# Varying an antibody Fv against Brochothrix acylphosphatase

A tryptophan sits at the end of a strand in the binding site on this target, an acylphosphatase from Brochothrix. Around it lie strand threonines, a helix mixing isoleucines with charged residues, and an acidic loop.

Target sequence: MDNLTTCEIQAYGTVQGVGFRYGTLFIARSLGLSGWVKNMPDYSVLIHVKGNKHDIITFIDKLKKGPTPSARVTKLETTWDIEPPIQTDFTIIY

Starting Fv: VH: QVQLVQSGAEVKKPGASVKVSCKASGYNVDDDLFHWVRQAPGQGLEWMGRILFKIADTKYAPRLQDRVTMTRDTSTSTVYMELSSLRSEDTAVYYCARQEIGKPIDYWGQGTTVTVSS VL: DVVMTQSPLSLPVTLGQPASISCKSSQSLVLYNGDNPLHWFQQRPGQSPRRLIYKVSNRDSGVPDRFSGSGSGTDFTLKISRVEAEDVGVYYCMQGIRGPFTFGQGTRLEIK

A model of the two together, with the target as the first chain:
Amino acid sequence: MDNLTTCEIQAYGTVQGVGFRYGTLFIARSLGLSGWVKNMPDYSVLIHVKGNKHDIITFIDKLKKGPTPSARVTKLETTWDIEPPIQTDFTIIY
Amino acid sequence: QVQLVQSGAEVKKPGASVKVSCKASGYNVDDDLFHWVRQAPGQGLEWMGRILFKIADTKYAPRLQDRVTMTRDTSTSTVYMELSSLRSEDTAVYYCARQEIGKPIDYWGQGTTVTVSS
Amino acid sequence: DVVMTQSPLSLPVTLGQPASISCKSSQSLVLYNGDNPLHWFQQRPGQSPRRLIYKVSNRDSGVPDRFSGSGSGTDFTLKISRVEAEDVGVYYCMQGIRGPFTFGQGTRLEIK
């Protein structure tokens, strides 16, 4: 049976103003993941995601490598098994 | 069967570094978290951090984050914990422990005694 | 950080008598799905910790039925219905899926 899992990801570095959220959206949709991404006041980007565990791990790996050429991720913090996002697709929220 | 086998005991001087290994066998480790937990003599358990094997995603205890590094070697299914700038209070038994994501920690290594003395 | 507080820290028990260990968390451990990720580990002298009970009340494979766990939210209990000599050791509660994971201080069970 499909093991749906959840993760909160907070990305630090050069991650705002560099297309990071749109790159995140593209990768999440290509992997069939649900959730959202938004900029945070501390200049980080916060992501809540649900889907298949293996696909979420792949998603995190792609984010670490930079979802756009201009993005530079210096740190990702992950927290697993969070309250699932209500979204059935992947969206940017403001 | 899941097995976690750790490297042997170490004696170090203050200011040195130590790198402890933990080799996993008996299953595919890719999607697992590996935790490091230490225990000073006569004391309780202290969580040091963890690494997600497949992608080397790490999280460290804030008190140790300046001195600890966790890595892995995919070809040998081995995780490592390196602690630098050793002090006498770092004398402890160091354990690795496995967690399947979404489930509790279940398997522990045998422990590695690290003694820091002048 | 979630602080886990155990009591008692030292528990001398007569063989064959019951033992009870309390674990309290600084915040509720209830997850979105109703689970409580509160686990109990046993550490016998000279050995690494071993999982005893997971998710409050589930005994791990090979754990005798004299061990039971209960509780919810912030208050949890491990009970041993009849203490045997092999039960000597230190018992830890741990909160569980979210990092940083935290342990109680440990309860040393001894035969008096």

All structures and outcomes here are model predictions, and none comes from an experiment. Numbering is sequential along each chain. Binder residues are marked VH or VL.

The starting Fv is the first working design, the running best on which each trial is built and against which it is judged. Its VH loops meet the target's helix and the strand ending in Trp80, while VL CDR-L1 meets the acidic loop.

## Trial 1: VH aspartate 31 to asparagine and VH isoleucine 55 to asparagine

Together, these mutations are far inferior by the score. In the working design, VH Asp31 hydrogen-bonds to target His54 and touches Ile57, while VH Ile55 lies against target Ile57, Ile60 and Asp61. The variant has no reliable pose, and this trial cannot separate the mutations' effects.

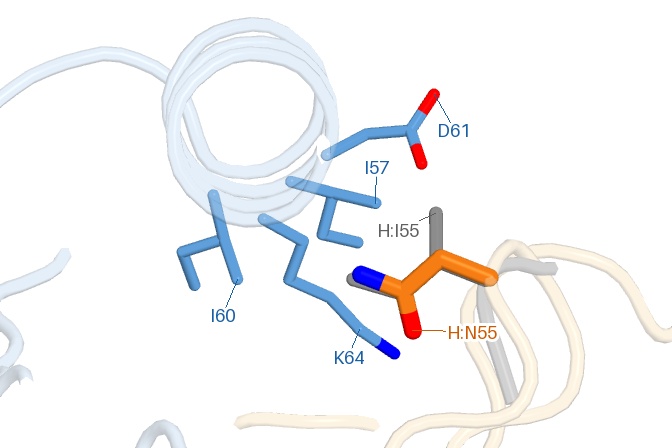
VH isoleucine 55 to asparagine, overlaid on the earlier pose, with the old side chain gray, the new one orange, and target Ile57, Ile60, Asp61 and Lys64 blue. Here and below, any dashes link polar atoms that lie close in one sampled model; only those that persist from model to model count as bonds in the text.

## Trial 2: VH leucine 52 to alanine

Alanine here is predicted to diminish binding sharply. VH Leu52, in CDR-H2, rests against target Ile57. A methyl group probably cannot reach that hydrophobic surface, although the variant's placement is too uncertain to confirm this.

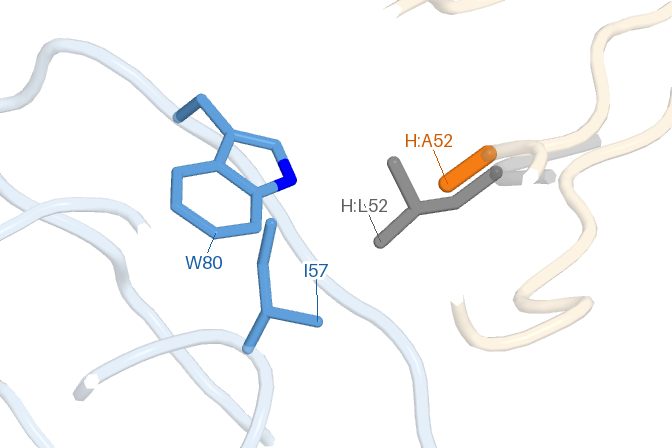
VH leucine 52 to alanine, overlaid on the earlier pose, with target Ile57 and Trp80.

## Trial 3: VH isoleucine 55 to aspartate

By the score, the aspartate variant is far inferior. No dependable pose emerges, but the mutation would put a carboxylate against the target's helix isoleucines and near its Asp61. Lost packing and charge repulsion are both plausible costs.

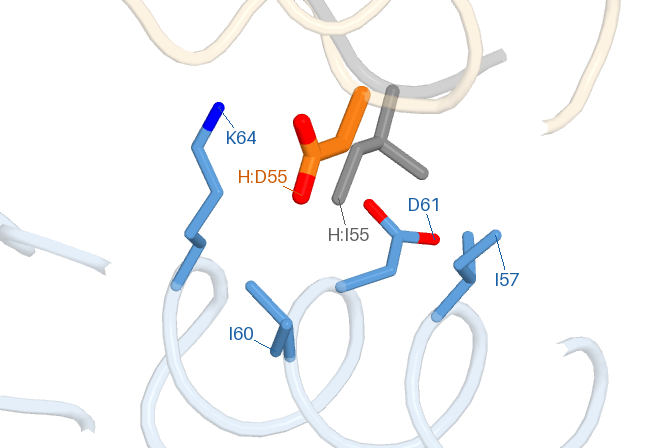
VH isoleucine 55 to aspartate, overlaid on the earlier pose, with target Ile57, Ile60, Asp61 and Lys64.

## Trial 4: VH aspartate 31 to asparagine

Alone, this CDR-H1 mutation is predicted to diminish binding. Asparagine keeps aspartate's size but drops a charge that may suit target His54 and nearby Lys53; the new contacts are uncertain. The loss is smaller than in trial 1, suggesting that VH Asn55 adds to the damage there.

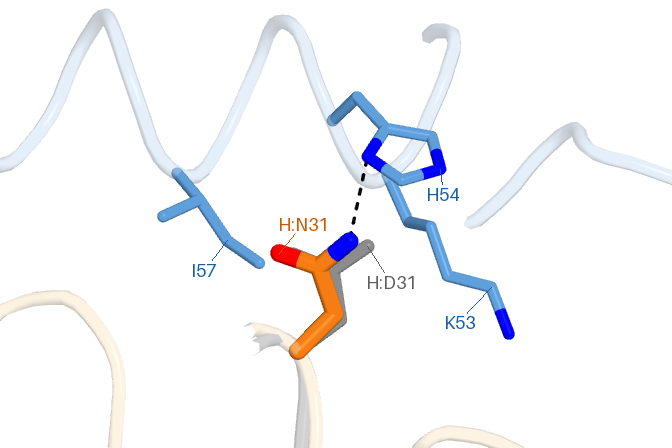
VH aspartate 31 to asparagine, with target Lys53, His54 and Ile57.

## Trial 5: VH aspartate 31 to glycine and VL tyrosine 32 to phenylalanine

This pair is inferior by the score. Glycine removes the side chain that bonds to target His54, and phenylalanine removes the hydroxyl from a ring lying against target Ile82, Glu83 and Pro84. The pose is unresolved, and either mutation could be responsible.

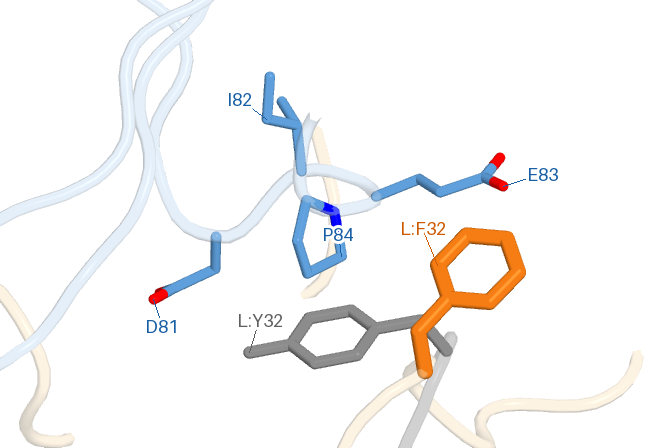
VL tyrosine 32 to phenylalanine, with target Asp81, Ile82, Glu83 and Pro84.

## Trial 6: VH aspartate 31 to tyrosine and VH aspartate 57 to glutamate

These mutations are predicted to boost binding, and both enter the working design. VH Tyr31 gives up the hydrogen bond to target His54 and packs against His54 and Ile57. VH Glu57 keeps the hydrogen bond to target Thr78 and now also bonds to its backbone and packs against it, presumably through its longer reach. VH Leu52 gains contact with target Trp80. Neither mutation can be credited alone.

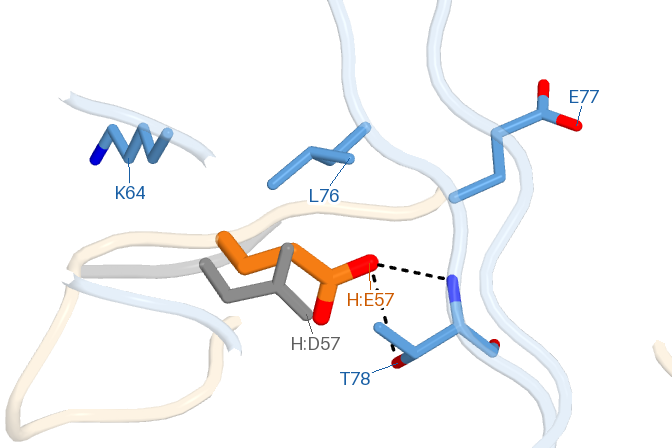
VH aspartate 57 to glutamate, with target Lys64, Leu76, Glu77 and Thr78.

## Trial 7: VH arginine 50 to aspartate

The charge reversal is far inferior by the score to the new working design. VH Arg50 hydrogen-bonds to the side chain and backbone of target Thr78. The variant cannot be placed with confidence, but aspartate is short and lacks arginine's donors, so it probably loses these bonds.

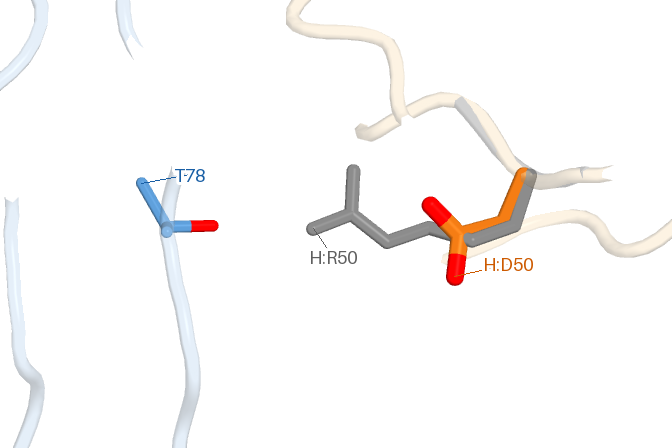
VH arginine 50 to aspartate, overlaid on the earlier pose, with target Thr78.

## Trial 8: VH isoleucine 55 to asparagine

On its own, this mutation is predicted to diminish binding greatly. VH Ile55 now lies against target Ile60 and Asp61, with its backbone bonded to target Lys64. No trustworthy pose results. Since neutral asparagine fares badly, as aspartate does, charge alone is unlikely to explain the losses here.

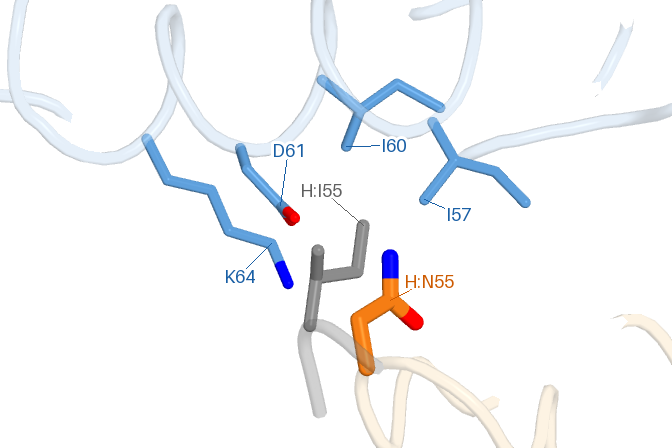
VH isoleucine 55 to asparagine, with target Ile57, Ile60, Asp61 and Lys64.

## Trial 9: VH tyrosine 31 to serine and VH glycine 102 to leucine

The combination is far inferior by the score. Serine removes the ring covering target His54 and Ile57. Leucine adds bulk where VH Gly102 only grazes target Asp81, and might crowd or reshape CDR-H3. With no settled pose, either explanation remains possible.

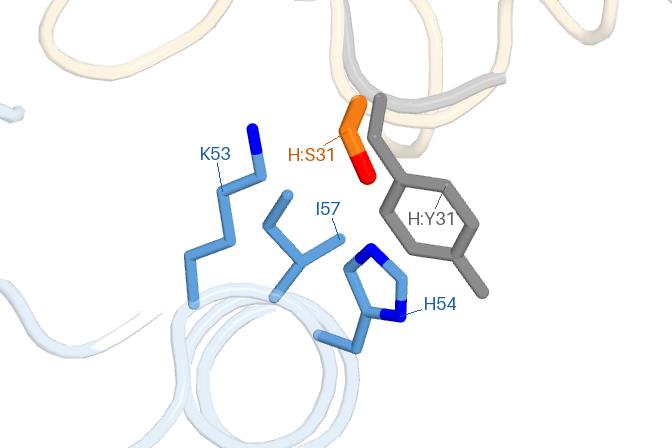
VH tyrosine 31 to serine, overlaid on the earlier pose, with target Lys53, His54 and Ile57.

## Trial 10: VH isoleucine 101 to leucine

Leucine leaves the score about level, so VH Ile101 stays. Both isomers pack against target Lys53 and Trp80 from CDR-H3, and leucine also reaches target Ile57, to no evident benefit. This patch seems to accept either hydrophobic shape.

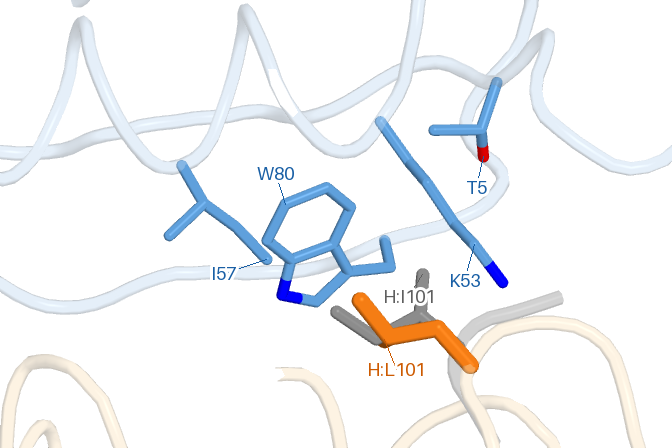
VH isoleucine 101 to leucine, with target Thr5, Lys53, Ile57 and Trp80.

## Trial 11: VH arginine 50 to histidine

Predicted binding diminishes steeply with histidine. It can donate hydrogen bonds, but is shorter than arginine and mostly neutral. The variant's contacts are uncertain; taken with trial 7, the result suggests that engaging target Thr78 from here takes arginine's length and guanidinium group.

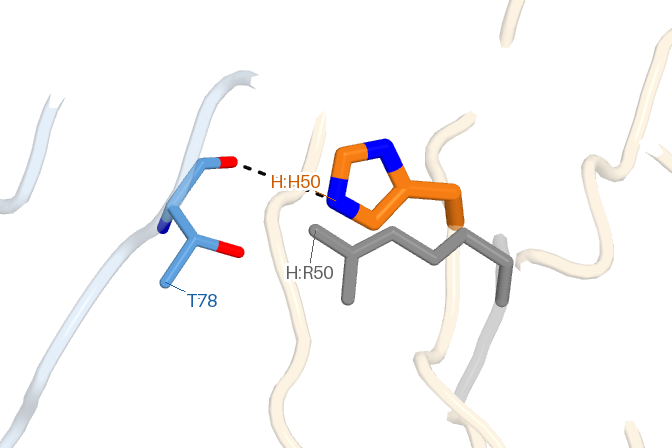
VH arginine 50 to histidine, with target Thr78.

## Trial 12: VL tyrosine 32 to leucine

Predicted binding is essentially unchanged with leucine, and the working design keeps tyrosine. The ring spans target Ile82, Glu83 and Pro84, whereas leucine meets only Glu83. Meanwhile VL Asn33 picks up target Pro84, VH Tyr31 picks up target Lys53, and VH Ile55 loses target Asp61. These shifts may offset one another.

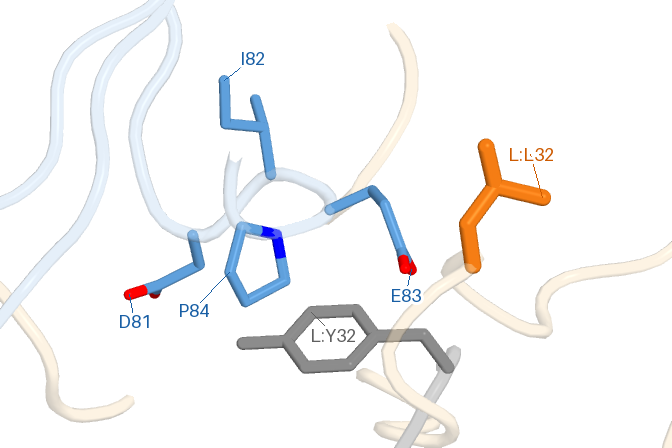
VL tyrosine 32 to leucine, with target Asp81, Ile82, Glu83 and Pro84.

## Trial 13: VH tyrosine 31 to arginine

Arginine is far inferior by the score. It replaces the ring on target His54 and Ile57 with a flexible, positive side chain near target Lys53. Repulsion and poorer packing are reasonable inferences, though there is no reliable pose to check them against.

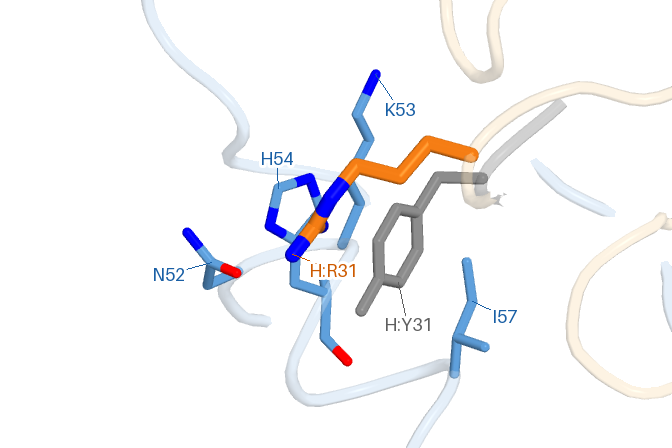
VH tyrosine 31 to arginine, overlaid on the earlier pose, with target Asn52, Lys53, His54 and Ile57.

## Trial 14: VH tyrosine 31 to lysine and VL tyrosine 32 to histidine

This pair is predicted to diminish binding severely. Lysine again brings positive charge toward target Lys53, while histidine offers the acidic loop a smaller, more polar ring. The result echoes trial 13, but the pose is uncertain and histidine's share is unknown.

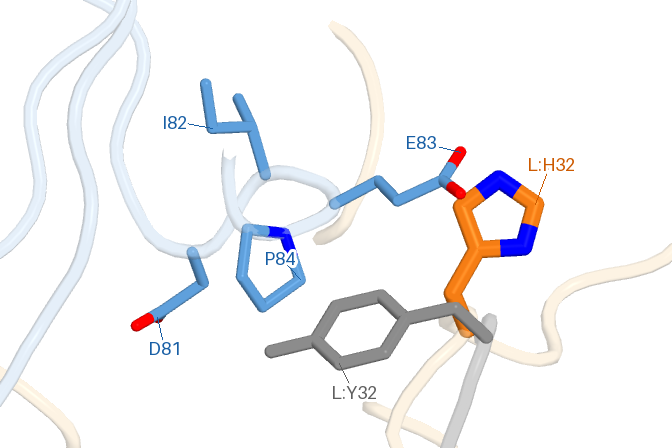
VL tyrosine 32 to histidine, overlaid on the earlier pose, with target Asp81, Ile82, Glu83 and Pro84.

## Trial 15: VH alanine 56 to aspartate

Aspartate is superior by the score and joins the working design. Like alanine, it only brushes target Lys64, and VH Arg50 loses its bond to the side chain of target Thr78. The contacts therefore do not explain the gain. Longer-range attraction to the lysine is one possibility.

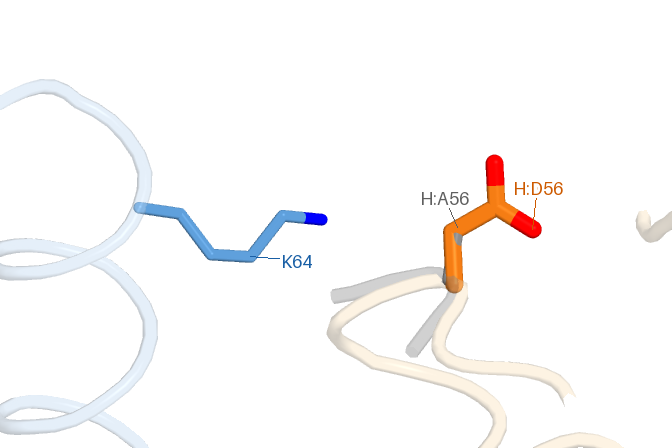
VH alanine 56 to aspartate, with target Lys64.

## Trial 16: VH isoleucine 55 to methionine

Methionine is predicted to diminish binding greatly. Yet it retains the packing on target Ile60 and Asp61 and the backbone bond to Lys64, and adds contact with Ile57, so the contacts leave the loss unexplained. Isoleucine's rigid, beta-branched shape may matter, since methionine, asparagine and aspartate all lack it.

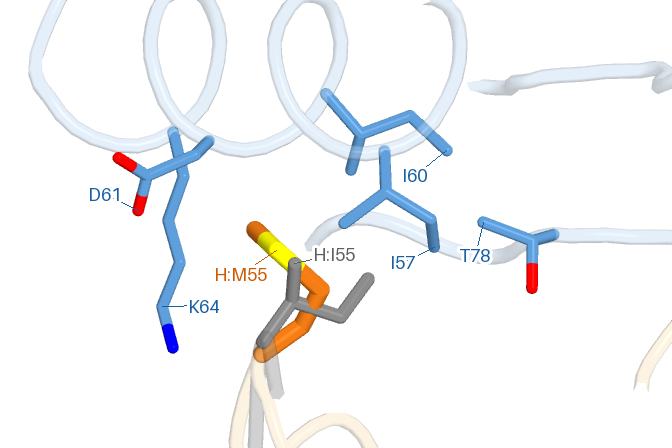
VH isoleucine 55 to methionine, with target Ile57, Ile60, Asp61, Lys64 and Thr78.

## Trial 17: VH glutamate 57 to aspartate and VL leucine 31 to arginine

By the score, this pair is far inferior. VH Asp57 keeps the packing and side-chain bond with target Thr78 but loses the bond to its backbone. VL Arg31 packs and forms a salt bridge with target Asp81, which leucine hardly reaches, and VH Arg50 regains its bond to the Thr78 side chain. The lost backbone bond may outweigh these additions, or the new arginine may carry its own cost.

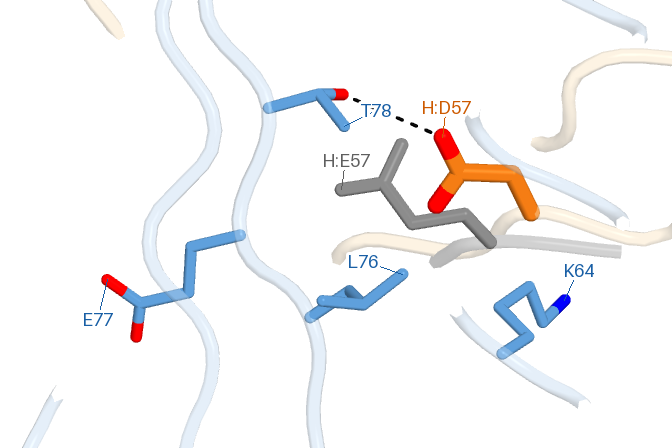
VH glutamate 57 to aspartate, with target Lys64, Leu76, Glu77 and Thr78.

## Trial 18: VL glycine 99 to glutamate

This CDR-L3 mutation is predicted to boost binding strongly and is carried forward. Glycine has no lasting target contact, and glutamate only skims target Thr78, but VH Lys59 gains a hydrogen bond to target Thr79. The effect may be indirect, with glutamate orienting that lysine or steadying its own loop.

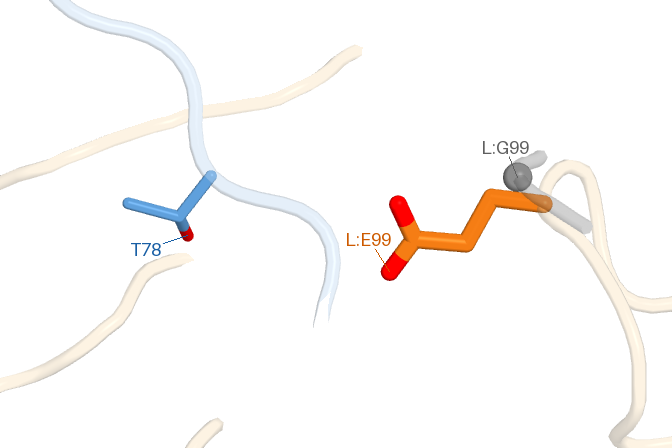
VL glycine 99 to glutamate, with target Thr78.

## The final design

The best design overall comes from trial 18 and is far superior to the start by the score. It carries VH aspartate 31 to tyrosine, VH alanine 56 to aspartate, VH aspartate 57 to glutamate and VL glycine 99 to glutamate, and its interface is predicted with confidence.

Final Fv: VH: QVQLVQSGAEVKKPGASVKVSCKASGYNVDYDLFHWVRQAPGQGLEWMGRILFKIDETKYAPRLQDRVTMTRDTSTSTVYMELSSLRSEDTAVYYCARQEIGKPIDYWGQGTTVTVSS VL: DVVMTQSPLSLPVTLGQPASISCKSSQSLVLYNGDNPLHWFQQRPGQSPRRLIYKVSNRDSGVPDRFSGSGSGTDFTLKISRVEAEDVGVYYCMQGIREPFTFGQGTRLEIK

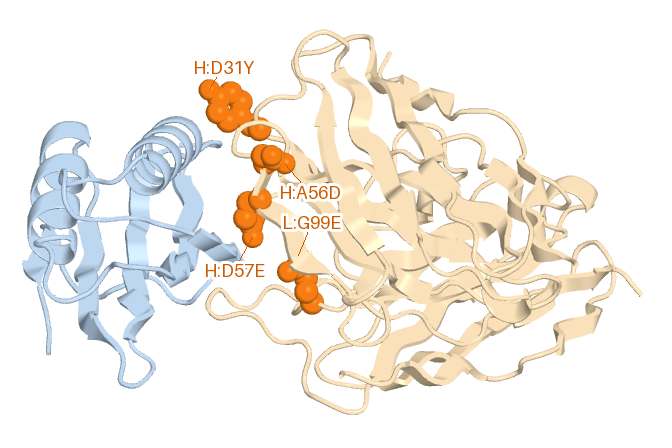
The whole final complex, with the target pale blue, the binder pale orange, and side chains that differ from the start as orange spheres.

## What this target wants from a binder

Over the target's helix and Trp80, the predictions favor well-fitted hydrophobic side chains. That means isoleucine at VH 55 against target Ile60, leucine at VH 52 against target Ile57 and Trp80, and either isomer at VH 101. VH Tyr31 covers target His54 and Ile57, though its gain is seen only together with VH Glu57. The salt bridge from VH Glu100 to target Lys53 and the packing of VH Lys54 on target Ile57 appear in both the starting and final models but are untested.

Along the strand, they favor long polar side chains: VH Arg50, Glu57 and Lys59 all hydrogen-bond to the backbone of target Thr78 in the final model. Acidic residues at VH 56 and VL 99 improve predicted binding despite little direct contact. Against the acidic loop, VL 32 accepts tyrosine or leucine.

The predictions argue against shortening VH Arg50 or Leu52, putting a polar residue or methionine at VH 55, and placing positive charge at VH 31. They also caution against choosing a variant for its added contacts, which can accompany unchanged or much weaker predicted binding.